Engineer: The target is a DUF4878 domain-containing protein from Sphingomonas: MGAIAKGTRTMHIRPLVAAAALLALTACGQGPGDAVRAATEAAGRGQAAEALERIDPEIKATAGIFITPMLQDKARKAKAKGGVTSVTVEKIDQTDADHAVVTTVTRFGDGSTQTDTDKVRRVDGKWYITM

The starting nanobody, numbered sequentially along its chain, is: QVQLQESGGGLVQAGGSLRLSCAASGQTSSIFAMGWFRQAPGKEREFVALIRWSDGSTYYADSVQGRFTISRDNAETTVYLQMNSLKPEDTAVYYCAALGQNSWSLSVSNLYWGQGTQVTVSS

Where does it sit?

Analyst: On a largely hydrophobic site formed by helices and strands. The binder's CDR3 inserts W104 and L106 between them, while its F37, L50, A97, L99 and L111 surround the target's F66. All structures and effects here are computed predictions, plausible but never measured. Each mutant is compared with the template, the best design so far.

Engineer: Is S109→K in CDR3 predicted to gain affinity?

Analyst: No, predicted affinity is about unchanged. Serine rests against the target's M131, whereas lysine hydrogen-bonds to the target's T117 backbone. Neighboring hydrogen bonds are lost and gained, so the changes may cancel.

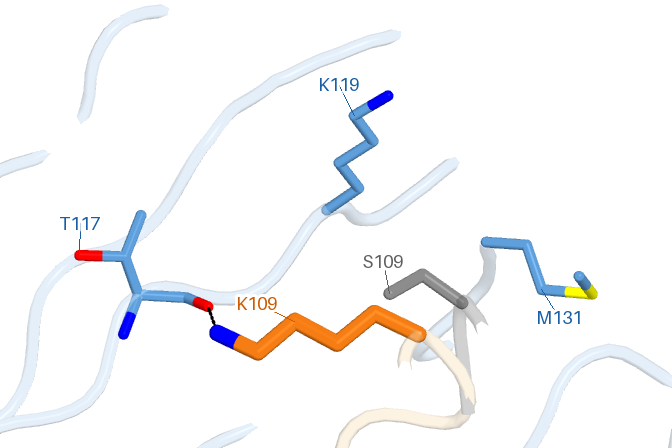
S109→K near target T117, K119 and M131, with the old side chain gray, the new one orange and target residues blue. These views use one predicted model apiece and draw its polar contacts as dashes; the description keeps to bonds found in a majority of the models.

Engineer: Which way does L111→Y in CDR3 move predicted binding?

Analyst: Downward. Leucine fits against the target's A63, F66 and M131, and with tyrosine the binder has no reliable placement. The larger, hydroxyl-bearing ring may not fit this hydrophobic space.

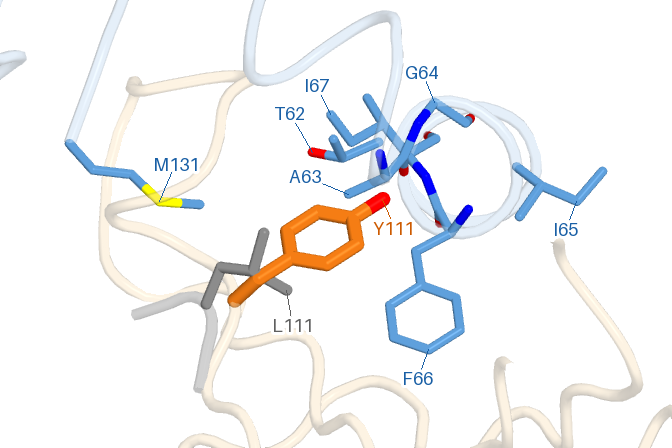
L111→Y, overlaid on the template's pose, near target A63, F66 and M131.

Engineer: Does L106→I weaken binding in the prediction?

Analyst: No, it strengthens it, and this mutant becomes the template. Isoleucine keeps contact with the target's A39, L71, K74 and I129, but gives up A43 and a backbone hydrogen bond to D118. The binder's V108 now reaches target I55, so branching nearer the backbone may seat the loop better.

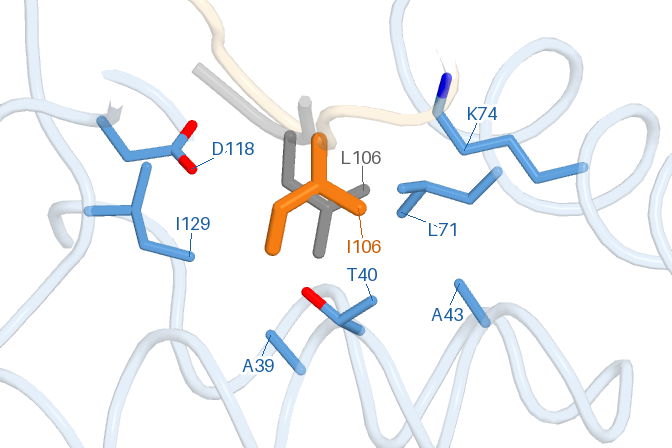
L106→I among target A39, A43, L71, K74, D118 and I129.

Engineer: If we introduce L99→I, also in CDR3, should we expect improvement?

Analyst: No, expect no meaningful change. Both isomers lie against the target's F66, I67 and M70, a patch that seems to accept either shape.

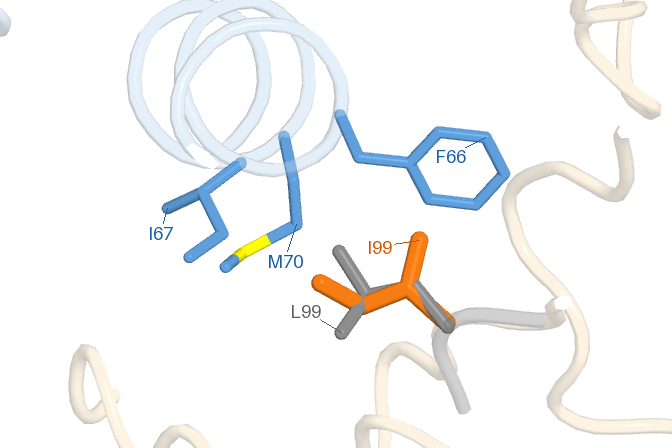
L99→I against target F66, I67 and M70.

Engineer: Does S107→N raise predicted affinity?

Analyst: No, it stays about level. This CDR3 residue hydrogen-bonds to the target's D118 through its backbone, and asparagine preserves that bond.

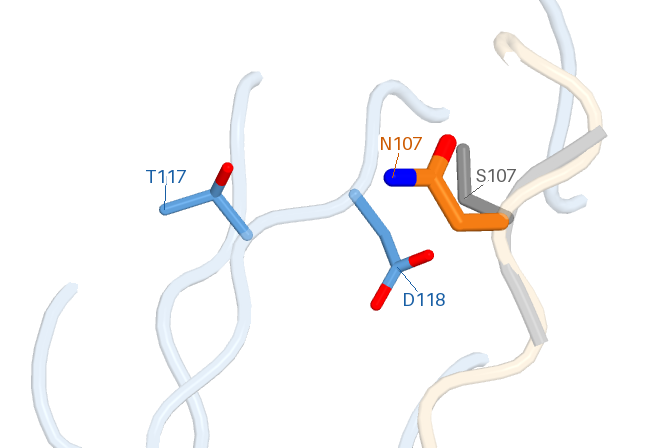
S107→N beside target T117 and D118.

Engineer: And in which direction does S107→T take it?

Analyst: Predicted binding deteriorates. Threonine bonds to the target's D118 through its side chain, and the backbone bond disappears. The binder's W104 also trades target T40 and G44 for K77 and K81, suggesting that the branched side chain displaces the loop.

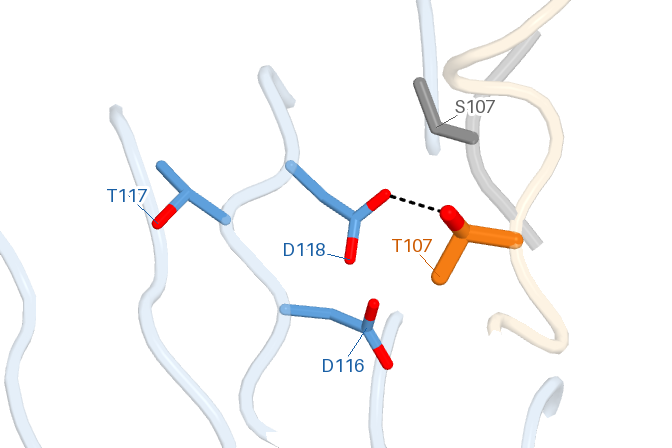
S107→T beside target D116, T117 and D118.

Engineer: Is Q101→G in CDR3 expected to weaken binding?

Analyst: Yes. Glutamine has no consistent target contact, and glycine only grazes target K77. However, the binder's V108 loses target I55 and its W113 loses target T62, so added loop flexibility may be the cost.

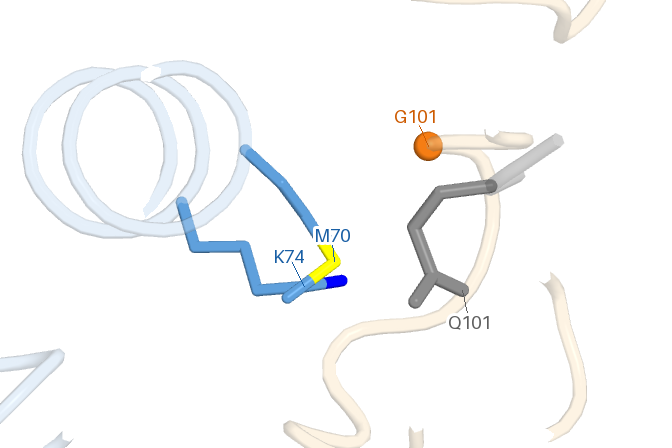
Q101→G near target M70 and K74.

Engineer: Should we expect G35→Q, at the end of CDR1, to improve the binder?

Analyst: No, expect a steep decline. Glycine just brushes the target's F66, and the glutamine mutant has no dependable pose. A long polar side chain probably intrudes on the space that ring occupies.

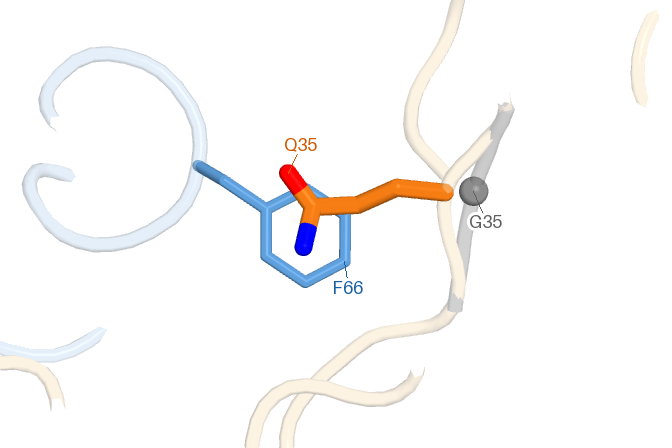
G35→Q, overlaid on the template's pose, near target F66.

Engineer: Is S109→N a predicted gain in affinity?

Analyst: No, predicted affinity falls. Serine now only skims the target's M131, and asparagine leaves the binder's placement uncertain. Lysine was tolerated here on the earlier template, so size alone is an unlikely cause, and the contacts offer no explanation.

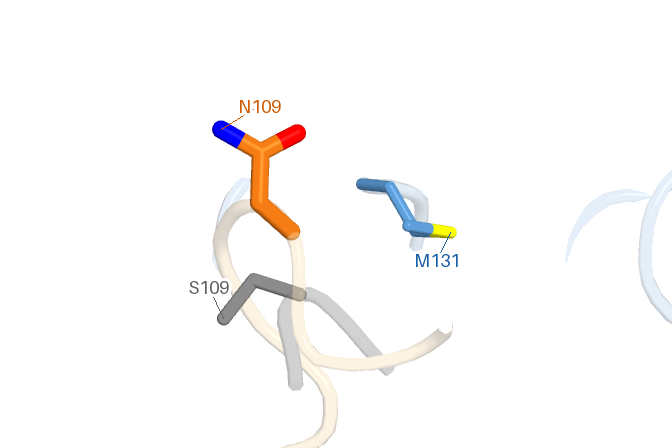
S109→N near target M131.

Engineer: Which way does modelled binding go with F32→L in CDR1?

Analyst: Down. Phenylalanine covers the target's P69, M70 and D73, while leucine reaches only D73. The broad ring appears necessary to cover the nonpolar part of that helix surface.

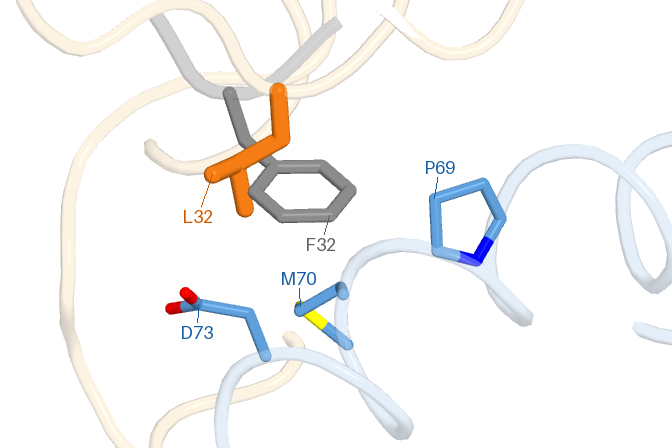
F32→L against target P69, M70 and D73.

Engineer: Does S107→E weaken predicted binding?

Analyst: Yes, it does. Serine's backbone bonds to the target's D118, but the glutamate mutant cannot be placed reliably. Repulsion between neighboring carboxylates is a plausible reason.

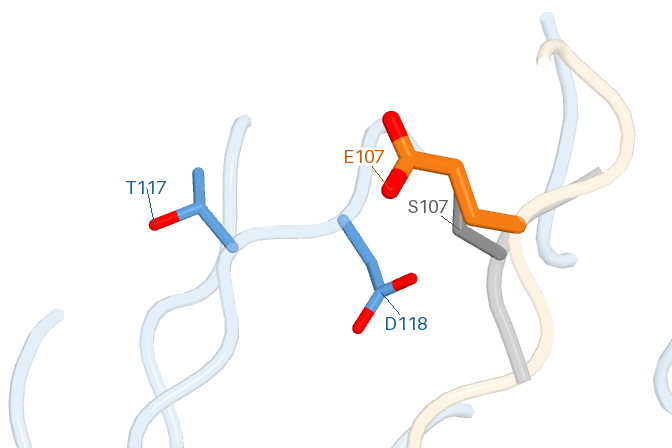
S107→E beside target T117 and D118.

Engineer: Would we expect an improvement from V108→I in CDR3?

Analyst: No, expect much the same binding. Valine touches the target's I55, T130 and M131. Isoleucine drops M131 and adds I59, I67 and I129, yet the wider reach brings no clear benefit.

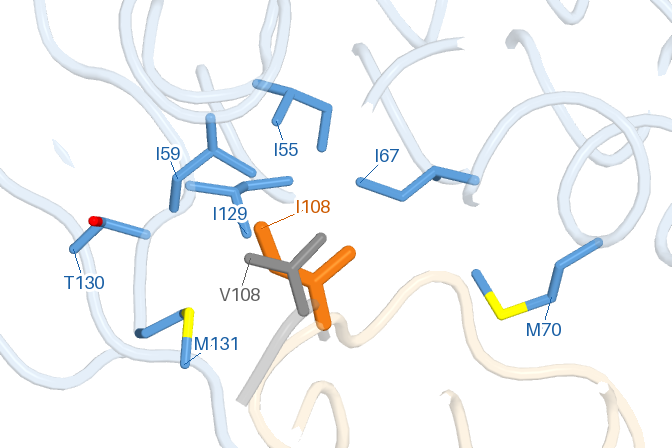
V108→I among target I55, I59, I67, I129, T130 and M131.

Engineer: Does Q101→E gain affinity in the prediction?

Analyst: Yes, predicted affinity improves, and this becomes the template. Where glutamine had no steady partner, glutamate forms salt bridges with the target's K74 and K77. Their attraction apparently outweighs the like charge of target D73 nearby.

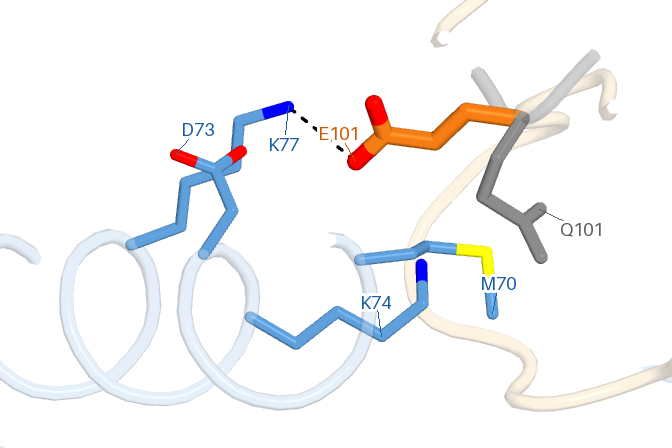
Q101→E near target D73, K74 and K77.

Engineer: What direction does predicted binding take with S103→G in CDR3?

Analyst: Upward, so this mutation also joins the template. Glycine loses serine's contacts with the target's Q114 and D116 but keeps the backbone bond to K74. The binder's N102 gains a hydrogen bond to target K74, and its W104 one to target T106, though other loop bonds go. Glycine may let the turn settle more favorably.

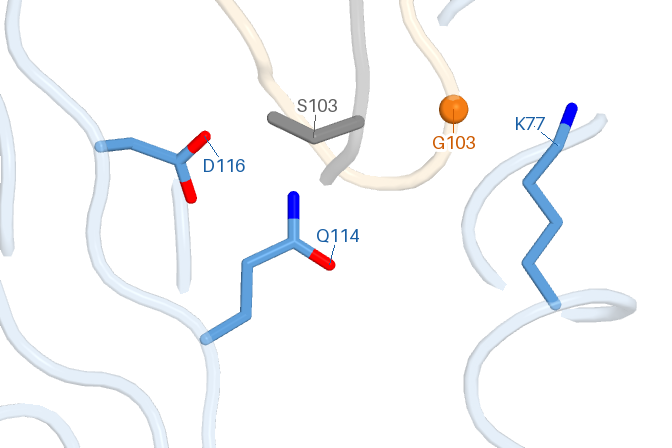
S103→G near target K77, Q114 and D116.

Engineer: Is V108→L predicted to weaken binding?

Analyst: Yes. Leucine keeps valine's current partners, the target's I55, I67, I129 and T130, and adds I59 and M131, so lost contacts don't explain it. Since isoleucine was tolerated earlier, this position may prefer branching close to the backbone.

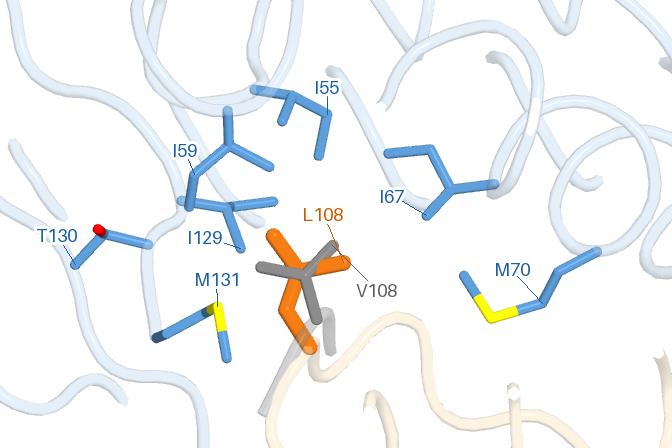
V108→L among target I55, I59, I67, I129, T130 and M131.

Engineer: If we introduce R52→K in CDR2, should the binder improve?

Analyst: No, expect a decline. In this template, arginine forms a salt bridge with the target's D73. Lysine loses it and sits near target R76, a like charge, and several CDR3 hydrogen bonds disappear too. Arginine's reach and broad charged tip seem to matter.

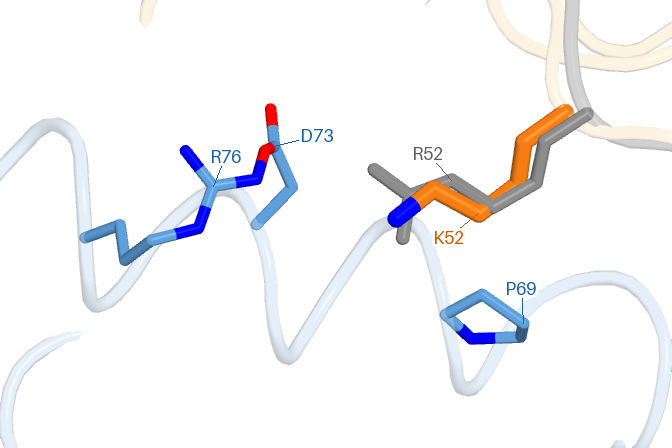
R52→K near target P69, D73 and R76.

Engineer: Is M34→E in CDR1 an expected affinity gain?

Analyst: No, it reduces predicted affinity. Both residues make only glancing contact with the target's F66, so the interface says little. This position usually points into a nanobody's core, where a charge could disturb the fold.

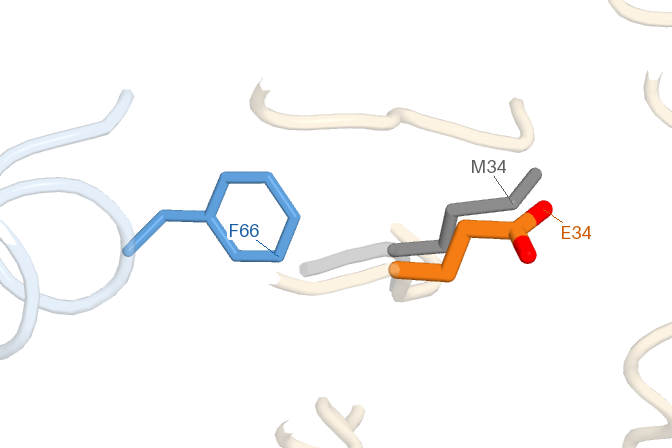
M34→E near target F66.

Engineer: Which way does I106→L, restoring the starting residue, shift predicted binding?

Analyst: Sharply downward. Leucine keeps the target's A39 and I129 and regains the backbone bond to D118, but loses L71. The binder's N102 and W104 also lose their hydrogen bonds to target K74 and T106. That suggests the present loop arrangement depends on isoleucine's shape.

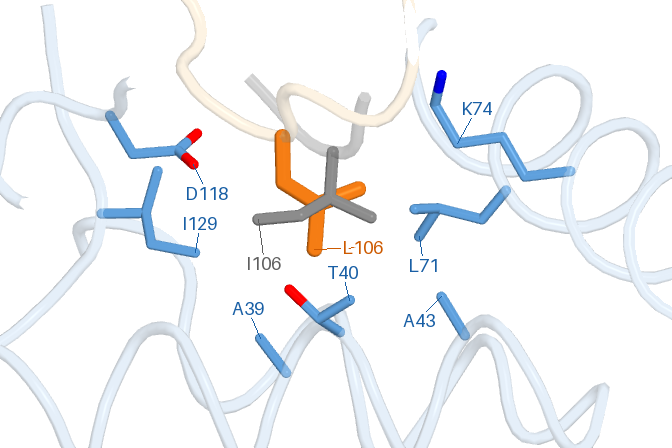
I106→L among target A39, L71, K74, D118 and I129.

Engineer: Which design comes out best overall?

Analyst: The one carrying L106→I, Q101→E and S103→G: QVQLQESGGGLVQAGGSLRLSCAASGQTSSIFAMGWFRQAPGKEREFVALIRWSDGSTYYADSVQGRFTISRDNAETTVYLQMNSLKPEDTAVYYCAALGENGWSISVSNLYWGQGTQVTVSS

It is predicted to bind far better than the starting nanobody, and its modelled interface is a confident one.

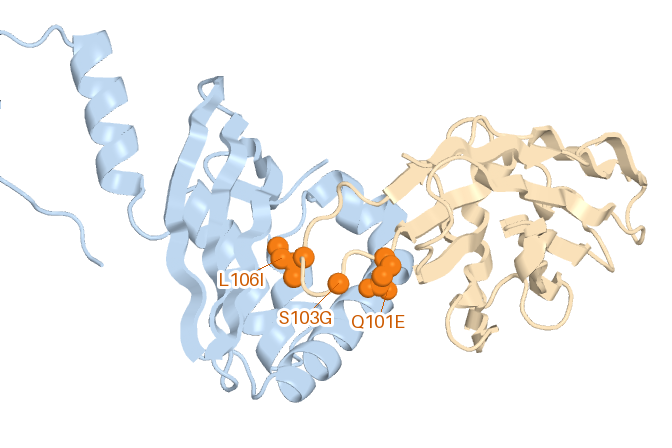
The final complex, with the target pale blue, the binder pale orange and side chains that differ from the start as orange spheres.

Engineer: So what does this target want from a binder?

Analyst: The predictions favor a well-shaped hydrophobic CDR3. The binder's W104, never itself varied, lies among target T40, G44, A78 and F108. Isoleucine suits binder position 106, against target A39, L71 and I129, and valine or isoleucine suits 108. The binder's L99 and L111 help enclose target F66, with G35 apparently leaving it room, while the binder's aromatic F32 covers target P69 and M70.

Around that core, the predictions favor glutamate at binder position 101 facing target K77, arginine at 52 facing target D73, glycine at 103, and serine or asparagine at 107, preserving the backbone bond to target D118. On the binder, they argue against added bulk at 35 or 111, leucine at 32, 106 or 108, glutamate at 34 or 107, threonine at 107, lysine at 52, glycine at 101 and asparagine at 109. Fit and charge placement appear to matter more than simply adding contacts.